# Reading a Helical Binder on a Nonpolar Strand Surface

How does a small helical protein hold on to a surface that is greasy in the middle and polar around the rim? That is the problem here. The target is a DUF11 domain-containing protein from Zavarzinia aquatilis, and the binder is a 66-residue minibinder. Structures and outcomes alike are computed by a prediction model, not measured, and real binding may differ.

Target sequence: MAYVRWLGRAVFVLAMTCASSEMVSTAAAQSGSATGGAEFSVVPPESPVKVTLTAWLVTTDAKGEDVYAPAETARPGDLIEYRVESVNESGKPLKGQVLNLPIPPGTTYVGGSASPAAVQASIDGGKTFAPVPLMREVAKPGGGTEKIQVPVTEYRALRWVVGIQAPGQRAHVKARIKVDGASGETP

Starting binder sequence: MERRRRRENARFSLAFIGFYLQMQALYQNQDNLSPRQRERARRFMEELRREYERQMREWEEAWRRQ

Folding the sequences together gives this model.
């Protein structure tokens, strides 16, 4: 078995090596057939797990409550919530199940938005994961070290550990990203 | 042209995550596949990678033009 570092790299590379223009276009079209809160239900042949992905534009109403609309377009600063469901359709228990959610290029993870909150993150593209919040040691002026939180802007992937997934069992996860390019400053 | 690219960022991100999730589902369950199923999955994953690589380059080019 490859180490987590190798697995993350291999998975990302395999995703980059496996696509064909026709196949990806078909999958993108199918995933985009419900572009509003779009459900991506295309699964590879022979997978024992069905994965469904939807995306929601998040805004706030006058009462300060979240309002969800289908994420058909994305502009700098838009807040997008991805929702993932997996279902074990194999008829037998599956072990070692995880759900990895990559943070797309040009977007930034919204800290604290993961649900379930017991989540891991990676700063190296999914090669290694550790529980959120990620910590690093930095040198102090004058010697010694201190731990600081890794900024969420460095997060590139999330992982939830599902573990054993019983026949027919569903797992639901979600997290939010913000589309890069919005000014962080107030005018 | 650039406005259309920005409108399509949500579609690209959804496709990117969707293909990654498909890859993850195959990888973590490969021991539950027959040798024939593993080979078909491997070929499928190779095809997905090529298309992801193309879409990533197109997305990065559109992003730089912002």
């Amino acid at each position: 078995m490859a180490y987590v570092r190798w697995l993350g790299r291999a998975v990302f590379v395999l995703a980059m090596t496996c696509a064909s223009s026709e196949m990806v276009s078909t999958a993108a079209a199918q995933s985009g057939s419900a572009t509003g809160g779009a459900e991506f239900s295309v699964v590879p042949p022979e997978s024992p797990v069905k994965v469904t992905l939807t995306a929601w534009l998040v805004t706030t109403d006058a009462k300060g409550e979240d309002v969800y609309a289908p994420a058909e377009t994305a502009r700098p600063g838009d807040l997008i919530e991805y929702r993932v469901e997996s279902v074990n359709e194999s008829g037998k228990p599956l072990k070692g199940q995880v759900l990895n959610l990559p943070i797309p290029p040009g977007t930034t993870y919204v800290g604290g938005s993961a649900s379930p909150a017991a989540v891991q993150a990676s700063i190296d593209g999914g090669k290694t994961f550790a529980p959120v919040p990620l910590m690093r040691e930095v040198a102090k002026p004058g010697g010694g070290t201190e731990k600081i939180q890794v900024p969420v802007t460095e997060y590139r992937a999330l992982r939830w550990v599902v573990g054993i997934q019983a026949p027919g069992q569903r797992a639901h996860v979600k997290a939010r990203i913000k589309v890069d390019g919005a000014s962080g400053e107030t005018p | 042209m650039e406005r259309r690219r920005r409108r399509e960022n949500a579609r690209f991100s959804l496709a990117f995550i969707g293909f990654y999730l498909q890859m993850q589902a195959l990888y973590q369950n490969q021991d539950n596949l027959s040798p024939r199923q593993r080979e078909r999955a491997r070929r499928f994953m190779e095809e997905l990678r090529r298309e992801y690589e193309r879409q990533m380059r197109e997305w990065e080019e559109a992003w730089r033009r912002q």

Look first at the target. Val49, Val51, Leu53, Tyr82 and Val84 offer a largely nonpolar face, with Pro102 and Pro104 beside it. Around this lie polar Gln97 and Asn100, a proline-rich stretch at Pro44 and Pro45, and the acidic Glu46. The binder lays its helix 1 along this face, while helix 2 helps at the Pro44 and Glu46 side. Each design below is compared with the parent, meaning the best design so far.

## The Pro44 shoulder and the Gln97 rim

How would Gln22 to Lys, Phe44 to Arg and Leu48 to Phe, made together, change the binder's engagement with the target?

Prediction: They weaken it, and the parent stays. In the parent, binder Gln22 hydrogen-bonds through its side chain to the backbone of target Val42 and rests against Pro44. Phe44 also covers Pro44, while Leu48 only grazes the target's 15 to 20 stretch. The model finds no trustworthy arrangement for the new design, so its contacts can't be read. One possible reason is that Arg44 puts a charge where an aromatic ring had met a proline, but the three edits aren't separated.

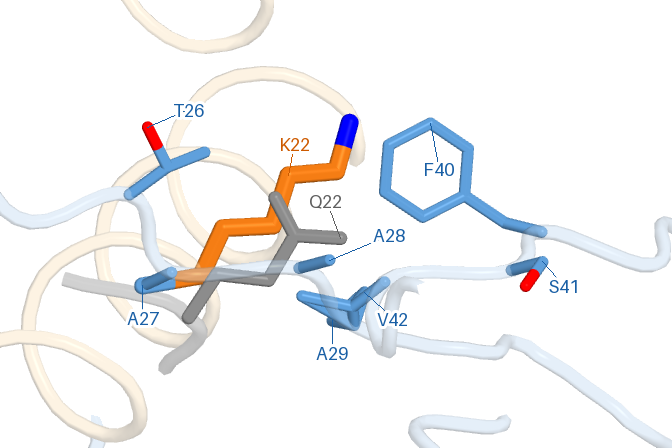
Close-up of the Gln22 to Lys edit, with the old side chain in gray, the new one in orange and target residues, including Phe40 and Val42, in blue. Here and below, any dashes link polar atoms that lie close in one sampled model; the description keeps to bonds found in a majority of the models.

Is binding to the target preserved when Asn29 becomes His, Glu47 becomes Tyr and Arg49 becomes Tyr?

Prediction: No, it is reduced, and the parent is kept. Binder Asn29 sits on helix 1, touching target Pro48 and hydrogen-bonding to Gln97. On helix 2, Glu47 touches Ser20 and Arg49 has no lasting contact. Again the new arrangement is too uncertain to read. His is bulkier than Asn and may fit less well beside Gln97, though either Tyr could also contribute.

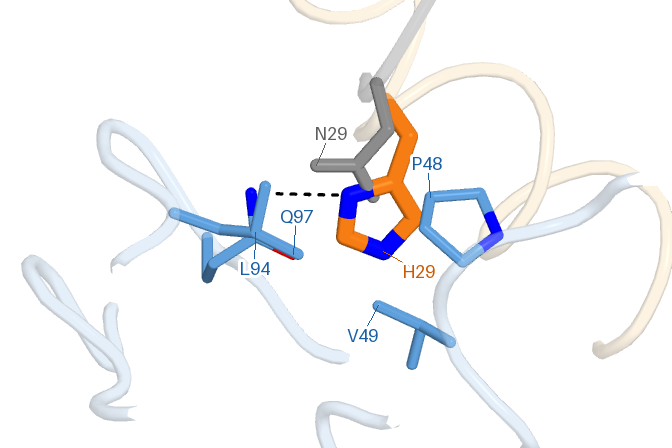
Close-up of the Asn29 to His edit, with target residues Pro48, Val49, Leu94 and Gln97.

## The first turns of helix 1

How should the Ser13 to Thr design be ranked against the parent?

Prediction: Level with it, so the parent stays. Ser13 of the binder lies against target Pro104, and Thr13 does the same after a shift in the pose. The edit keeps the hydroxyl and adds only a methyl group, which probably explains the small effect.

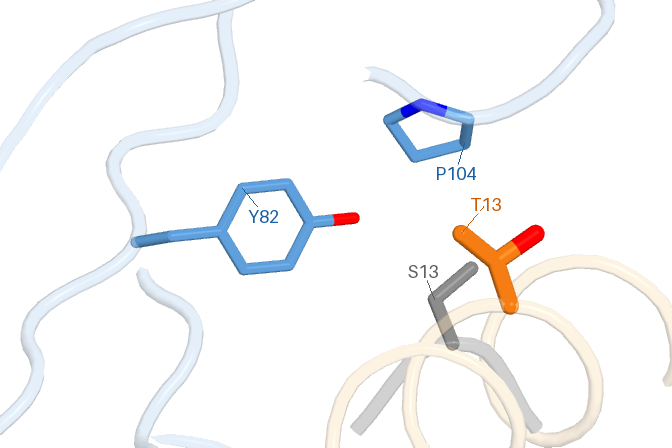
Close-up of the Ser13 to Thr edit, with target residues Tyr82 and Pro104.

Is it true, as my colleague thinks, that Asn9 to Leu makes the binder bind more poorly than the parent?

Prediction: No, it binds more strongly, and this design becomes the new parent. Asn9 has no steady partner on the target, whereas Leu9 rests against target Ala74. As the pose shifts, binder Arg6 gains a backbone-to-backbone hydrogen bond with Ala74 but comes close to the like-charged Arg75, and binder Leu14 reaches Glu39. A nonpolar side chain probably suits the small, nonpolar Ala74 better than an amide does.

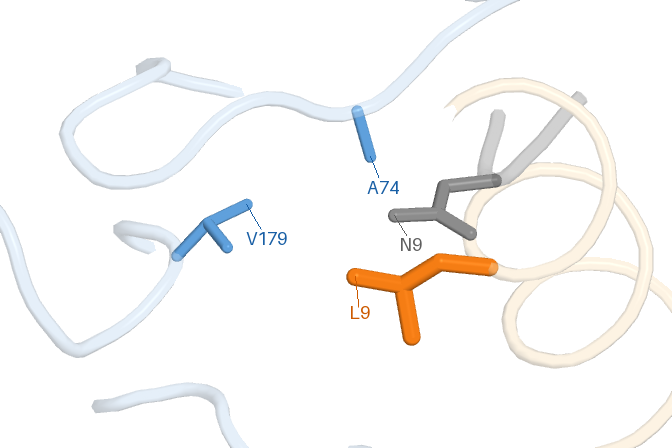
Close-up of the Asn9 to Leu edit, with target residues Ala74 and Val179.

## The Glu46 corner and the Pro44 shoulder again

Where does Arg40 to Lys land relative to the parent?

Prediction: Below it, and the edit is not carried forward. Binder Arg40, on helix 2, forms a salt bridge with target Glu46 and lies against it. Lys40 has no steady contact, even though it keeps the positive charge. Elsewhere, binder Gln24 gains contact with Leu99, and Arg6 moves away from Arg75. Because this is a single edit, the lesson is fairly clean: charge alone seems not to be enough, and the larger head group of Arg may hold Glu46 better.

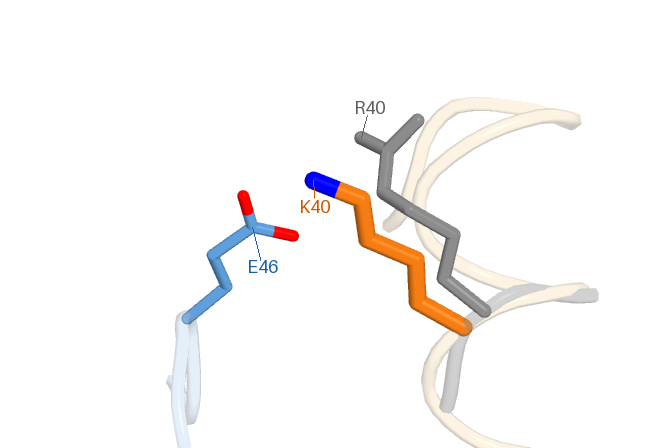
Close-up of the Arg40 to Lys edit, with the old binder laid onto the new pose and target residue Glu46 drawn.

Are Ala25 to Val, Phe44 to Leu and Leu48 to Phe, taken together, an improvement over the parent?

Prediction: No, the design is on par, and the parent stays. Binder Val25 now makes firm contact with target Val49 and Val51, which Ala25 only brushed. Phe48 reaches Val24. Leu44 keeps Pro44 but gives up the contacts Phe44 had with Met23, Val42 and Pro45. Gains and losses may simply offset each other.

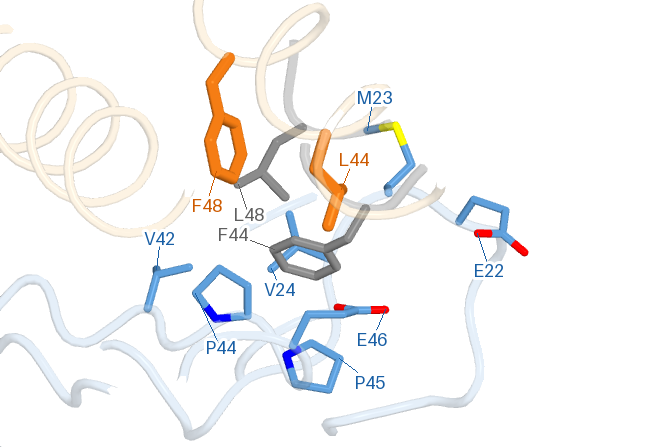
Close-up of the Phe44 to Leu and Leu48 to Phe edits, with target residues including Met23, Val24, Val42 and Pro44.

How would Gly18 to Leu, Gln22 to Phe and Gln37 to Asp together change engagement with the target?

Prediction: They weaken it severely, and none is kept. In the parent, Gly18 skims target Phe40 and Leu53, Gln22 hydrogen-bonds through its side chain to the backbones of Val42 and Val51, and Gln37 lies against Glu46. No reliable pose emerges for the new design. Phe22 cannot make the side-chain hydrogen bonds of Gln22, which is a plausible part of the cost, but the trio cannot be untangled.

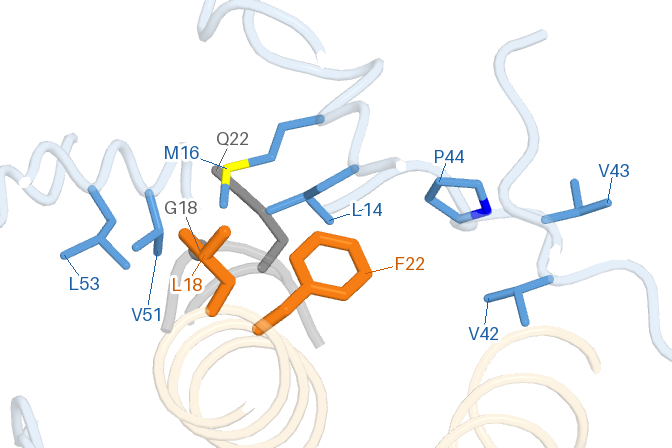
Close-up of the Gln22 to Phe and Gly18 to Leu edits, with target residues including Val42, Pro44, Val51 and Leu53.

## Phe40, Tyr82 and the Asn100 side

Is binding preserved when Ser13 becomes Thr, Ala15 becomes Glu and Gln55 becomes Lys?

Prediction: Preserved and improved, so all three edits enter the new parent. Binder Thr13 keeps Pro104 and adds a hydrogen bond to target Tyr82. Glu15 lies against Phe40, which Ala15 hardly reached. Lys55, like Gln55, has no steady contact. Binder Phe12 and Met56 also gain Pro105. The longer Glu side chain probably covers more of Phe40, but credit belongs to the group.

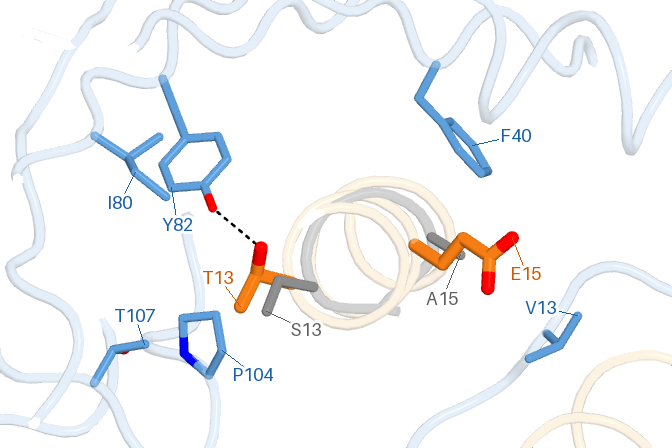
Close-up of the Ser13 to Thr and Ala15 to Glu edits, with target residues including Phe40, Tyr82 and Pro104.

How should a design with Met1 to Leu, Gln24 to Ala and Leu33 to Ile be ranked against the parent?

Prediction: Far below it, and the parent stands. Binder Gln24 hydrogen-bonds to target Asn100 through its side chain and to Tyr3 through its backbone. Ala24 merely skims Asn100. Met1 loses Pro76 on becoming Leu, and residue 33 trades Glu46 for Pro48. The whole pose is different. Ala cannot replace the side-chain hydrogen bond of Gln24, which may matter here, though three edits changed at once.

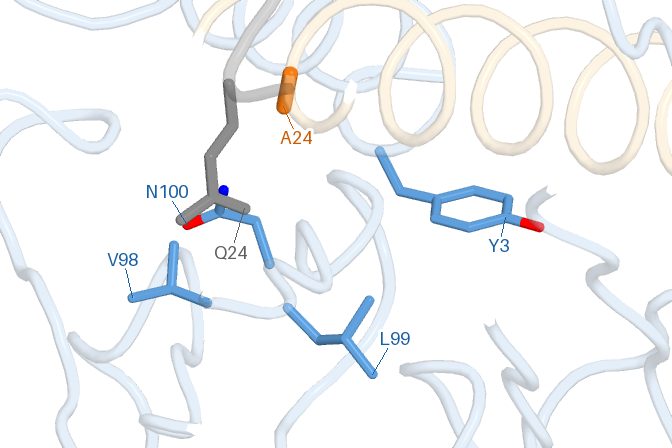
Close-up of the Gln24 to Ala edit, with target residues Tyr3, Val98, Leu99 and Asn100.

Is my colleague right that Ala10 to Leu, Tyr20 to His and Glu47 to Ile together bind more poorly than the parent?

Prediction: Yes, your colleague is right, and by a wide margin; the parent remains. Binder Ala10 touches target Glu72 and Thr73, Tyr20 touches Leu7, Asn100 and Pro102, and Glu47 has no steady contact. The new pose can't be trusted. His is more polar than Tyr and may suit Leu7 and Pro102 less well, but the larger Leu10 could be to blame instead.

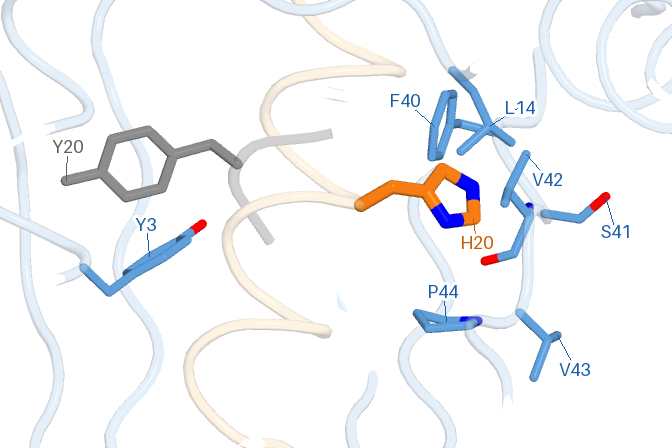
Close-up of the Tyr20 to His edit, laid onto the earlier design's pose, with target residues including Tyr3, Leu14 and Phe40.

## The Gln97 rim and the ends of helix 1

Where does a design with Gln28 to Glu, Leu48 to Phe and Glu53 to Tyr land?

Prediction: Far below the parent, which is retained. The side chain of binder Gln28 hydrogen-bonds to target Gln97 and to the backbone of Val98. Glu53 touches Ala10, and Leu48 has no lasting contact. The model offers no dependable pose afterwards. Replacing a neutral amide with a negative charge at position 28 may disturb that polar pairing, although the edits came together.

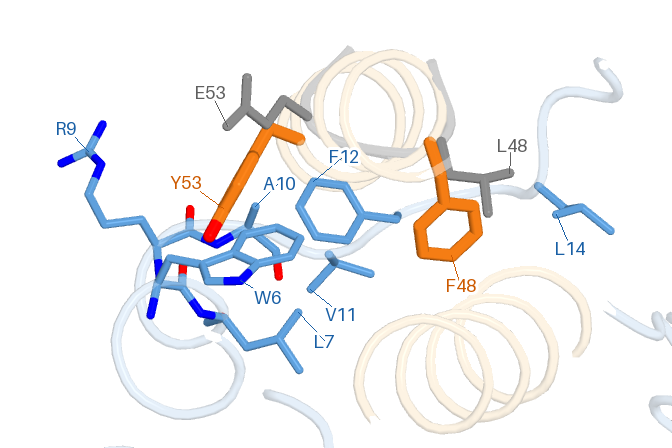
Close-up of the Glu53 to Tyr and Leu48 to Phe edits, laid onto the earlier design's pose, with target residues including Trp6, Ala10 and Phe12.

Are Arg6 to Glu, Asn29 to Thr and Arg49 to Glu an improvement over the parent?

Prediction: No, they are a step backward, and the parent stays. Glu6 keeps the contacts of Arg6 with target Thr73, Ala74 and Arg75, without the like charge. Residue 49 still touches Trp6. Thr29 keeps Pro48 but loses the hydrogen bond to Gln97, a likely cost. Binder Gln28 gains a backbone hydrogen bond to Gln97, and Asn32 swaps Lys92 for Leu94.

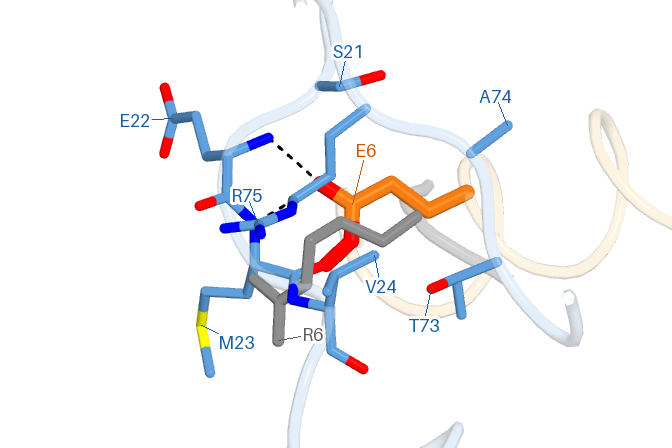
Close-up of the Arg6 to Glu edit, with target residues including Thr73, Ala74 and Arg75.

## Pro102 and the nonpolar centre

How would Arg11 to Val, Tyr20 to Phe and Arg49 to Lys change engagement?

Prediction: They leave it essentially unchanged, and the parent is kept. Binder Phe20 holds target Pro102 but drops Leu7 and Asn100. Arg11 only grazed Ala29, and Val11 has no steady contact. Residue 49 exchanges Trp6 for a light touch on Gly8, while Asn32 loses its hydrogen bond to Lys92. The Tyr20 hydroxyl seems unnecessary for contact with Pro102.

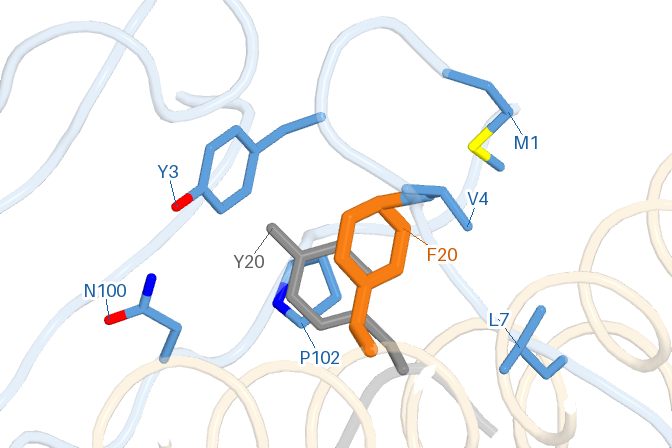
Close-up of the Tyr20 to Phe edit, with target residues including Leu7, Asn100 and Pro102.

Is binding preserved when Phe12 becomes Leu, Tyr20 becomes Leu and Ala25 becomes Val?

Prediction: Preserved and improved, and all three edits carry forward into a new parent. Binder Leu20 keeps target Pro102 but not Leu7 or Asn100. Val25 settles against Val49, while Leu12 loses Pro105. Arg11 gains a side-chain hydrogen bond to the backbone of Glu39. Arg6 gives up Thr73, its backbone hydrogen bond with Ala74 and its closeness to Arg75. Val25 offers more nonpolar surface than Ala, which may help, but the gain can't be assigned to one edit.

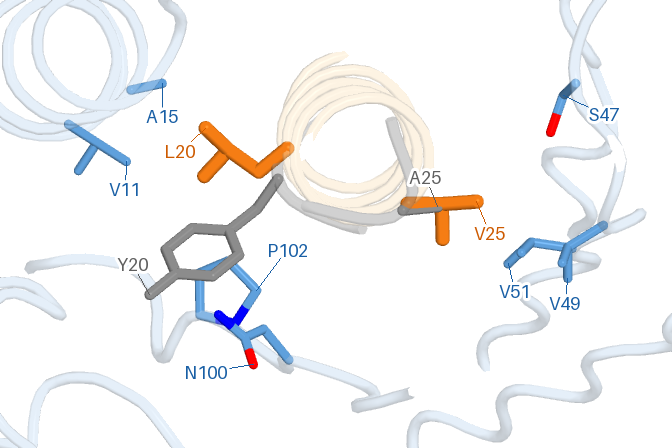
Close-up of the Tyr20 to Leu and Ala25 to Val edits, with target residues including Val49, Val51, Asn100 and Pro102.

How should a design with Arg3 to Met, Leu21 to Asp and Leu33 to Glu be ranked?

Prediction: Far below the parent, which is unchanged. Binder Leu21 sits among target Val51, Leu53, Val84 and Asn100. Arg3 is near the like-charged Arg75, and Leu33 touches Glu46. No credible pose survives the edits. Asp21 would bring a charge into a mostly nonpolar patch, a likely but not isolated cause.

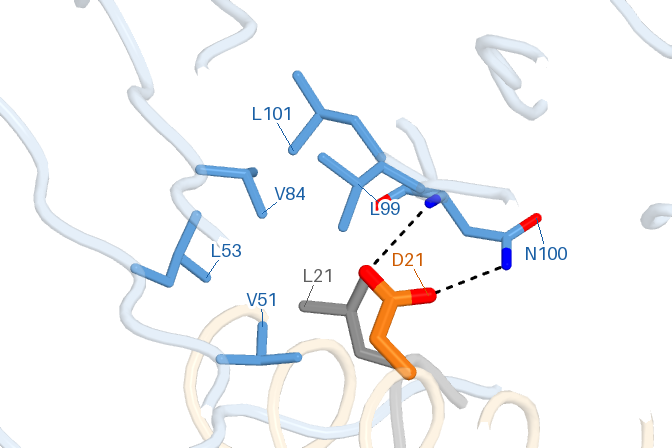
Close-up of the Leu21 to Asp edit, with target residues including Val51, Leu53, Val84 and Asn100.

The best design overall is therefore the one that brought in Leu12, Leu20 and Val25, on top of Leu9, Thr13, Glu15 and Lys55. It is predicted to be far better than the starting design, with a confidently modelled interface.

Final binder sequence: MERRRRRELARLTLEFIGFLLQMQVLYQNQDNLSPRQRERARRFMEELRREYERKMREWEEAWRRQ

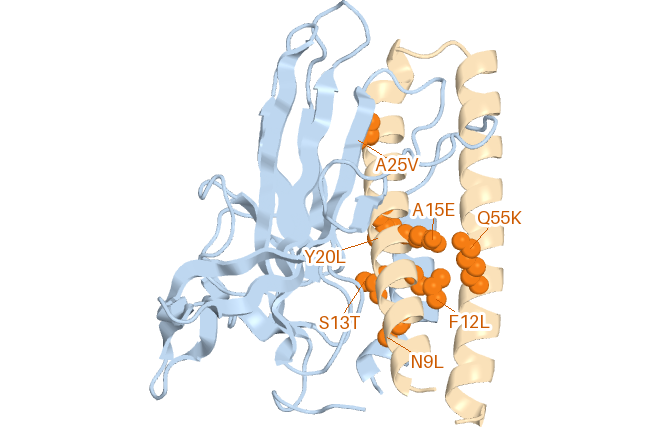
The whole final complex, with the target in pale blue, the binder in pale orange and the side chains that differ from the start as orange spheres.

## What this target wants from a binder

The predictions favor a nonpolar stripe along helix 1. Leu14, Ile17 and Leu21 cover the centre around Leu53, Tyr82 and Val84, Leu20 meets Pro102, and Val25 meets Val49. Charge at position 21 is best avoided, though that warning comes from a combined design. At position 20, Phe and Leu appear in designs that hold level or improve, while His appears in one that falls far behind.

Around the rim, they favor keeping amides: Gln22 for the Val42 backbone, Gln24 beside Asn100, and Gln28 and Asn29 for Gln97. Every replacement tried at these four positions came in a losing design, always alongside other edits.

At Glu46, Arg40 is the clearest single lesson, since even Lys is predicted to be worse. Adding negative charge nearby, at position 37 or 33, looks unwise but was never tested alone. At Pro44, a nonpolar residue 44 seems preferable to Arg.

Leu9 helped as a single edit, yet it has no steady contact in the final model, so its benefit may be partly indirect. Thr13 and Glu15 belong to a winning group, but Thr13 alone made no difference in the starting design.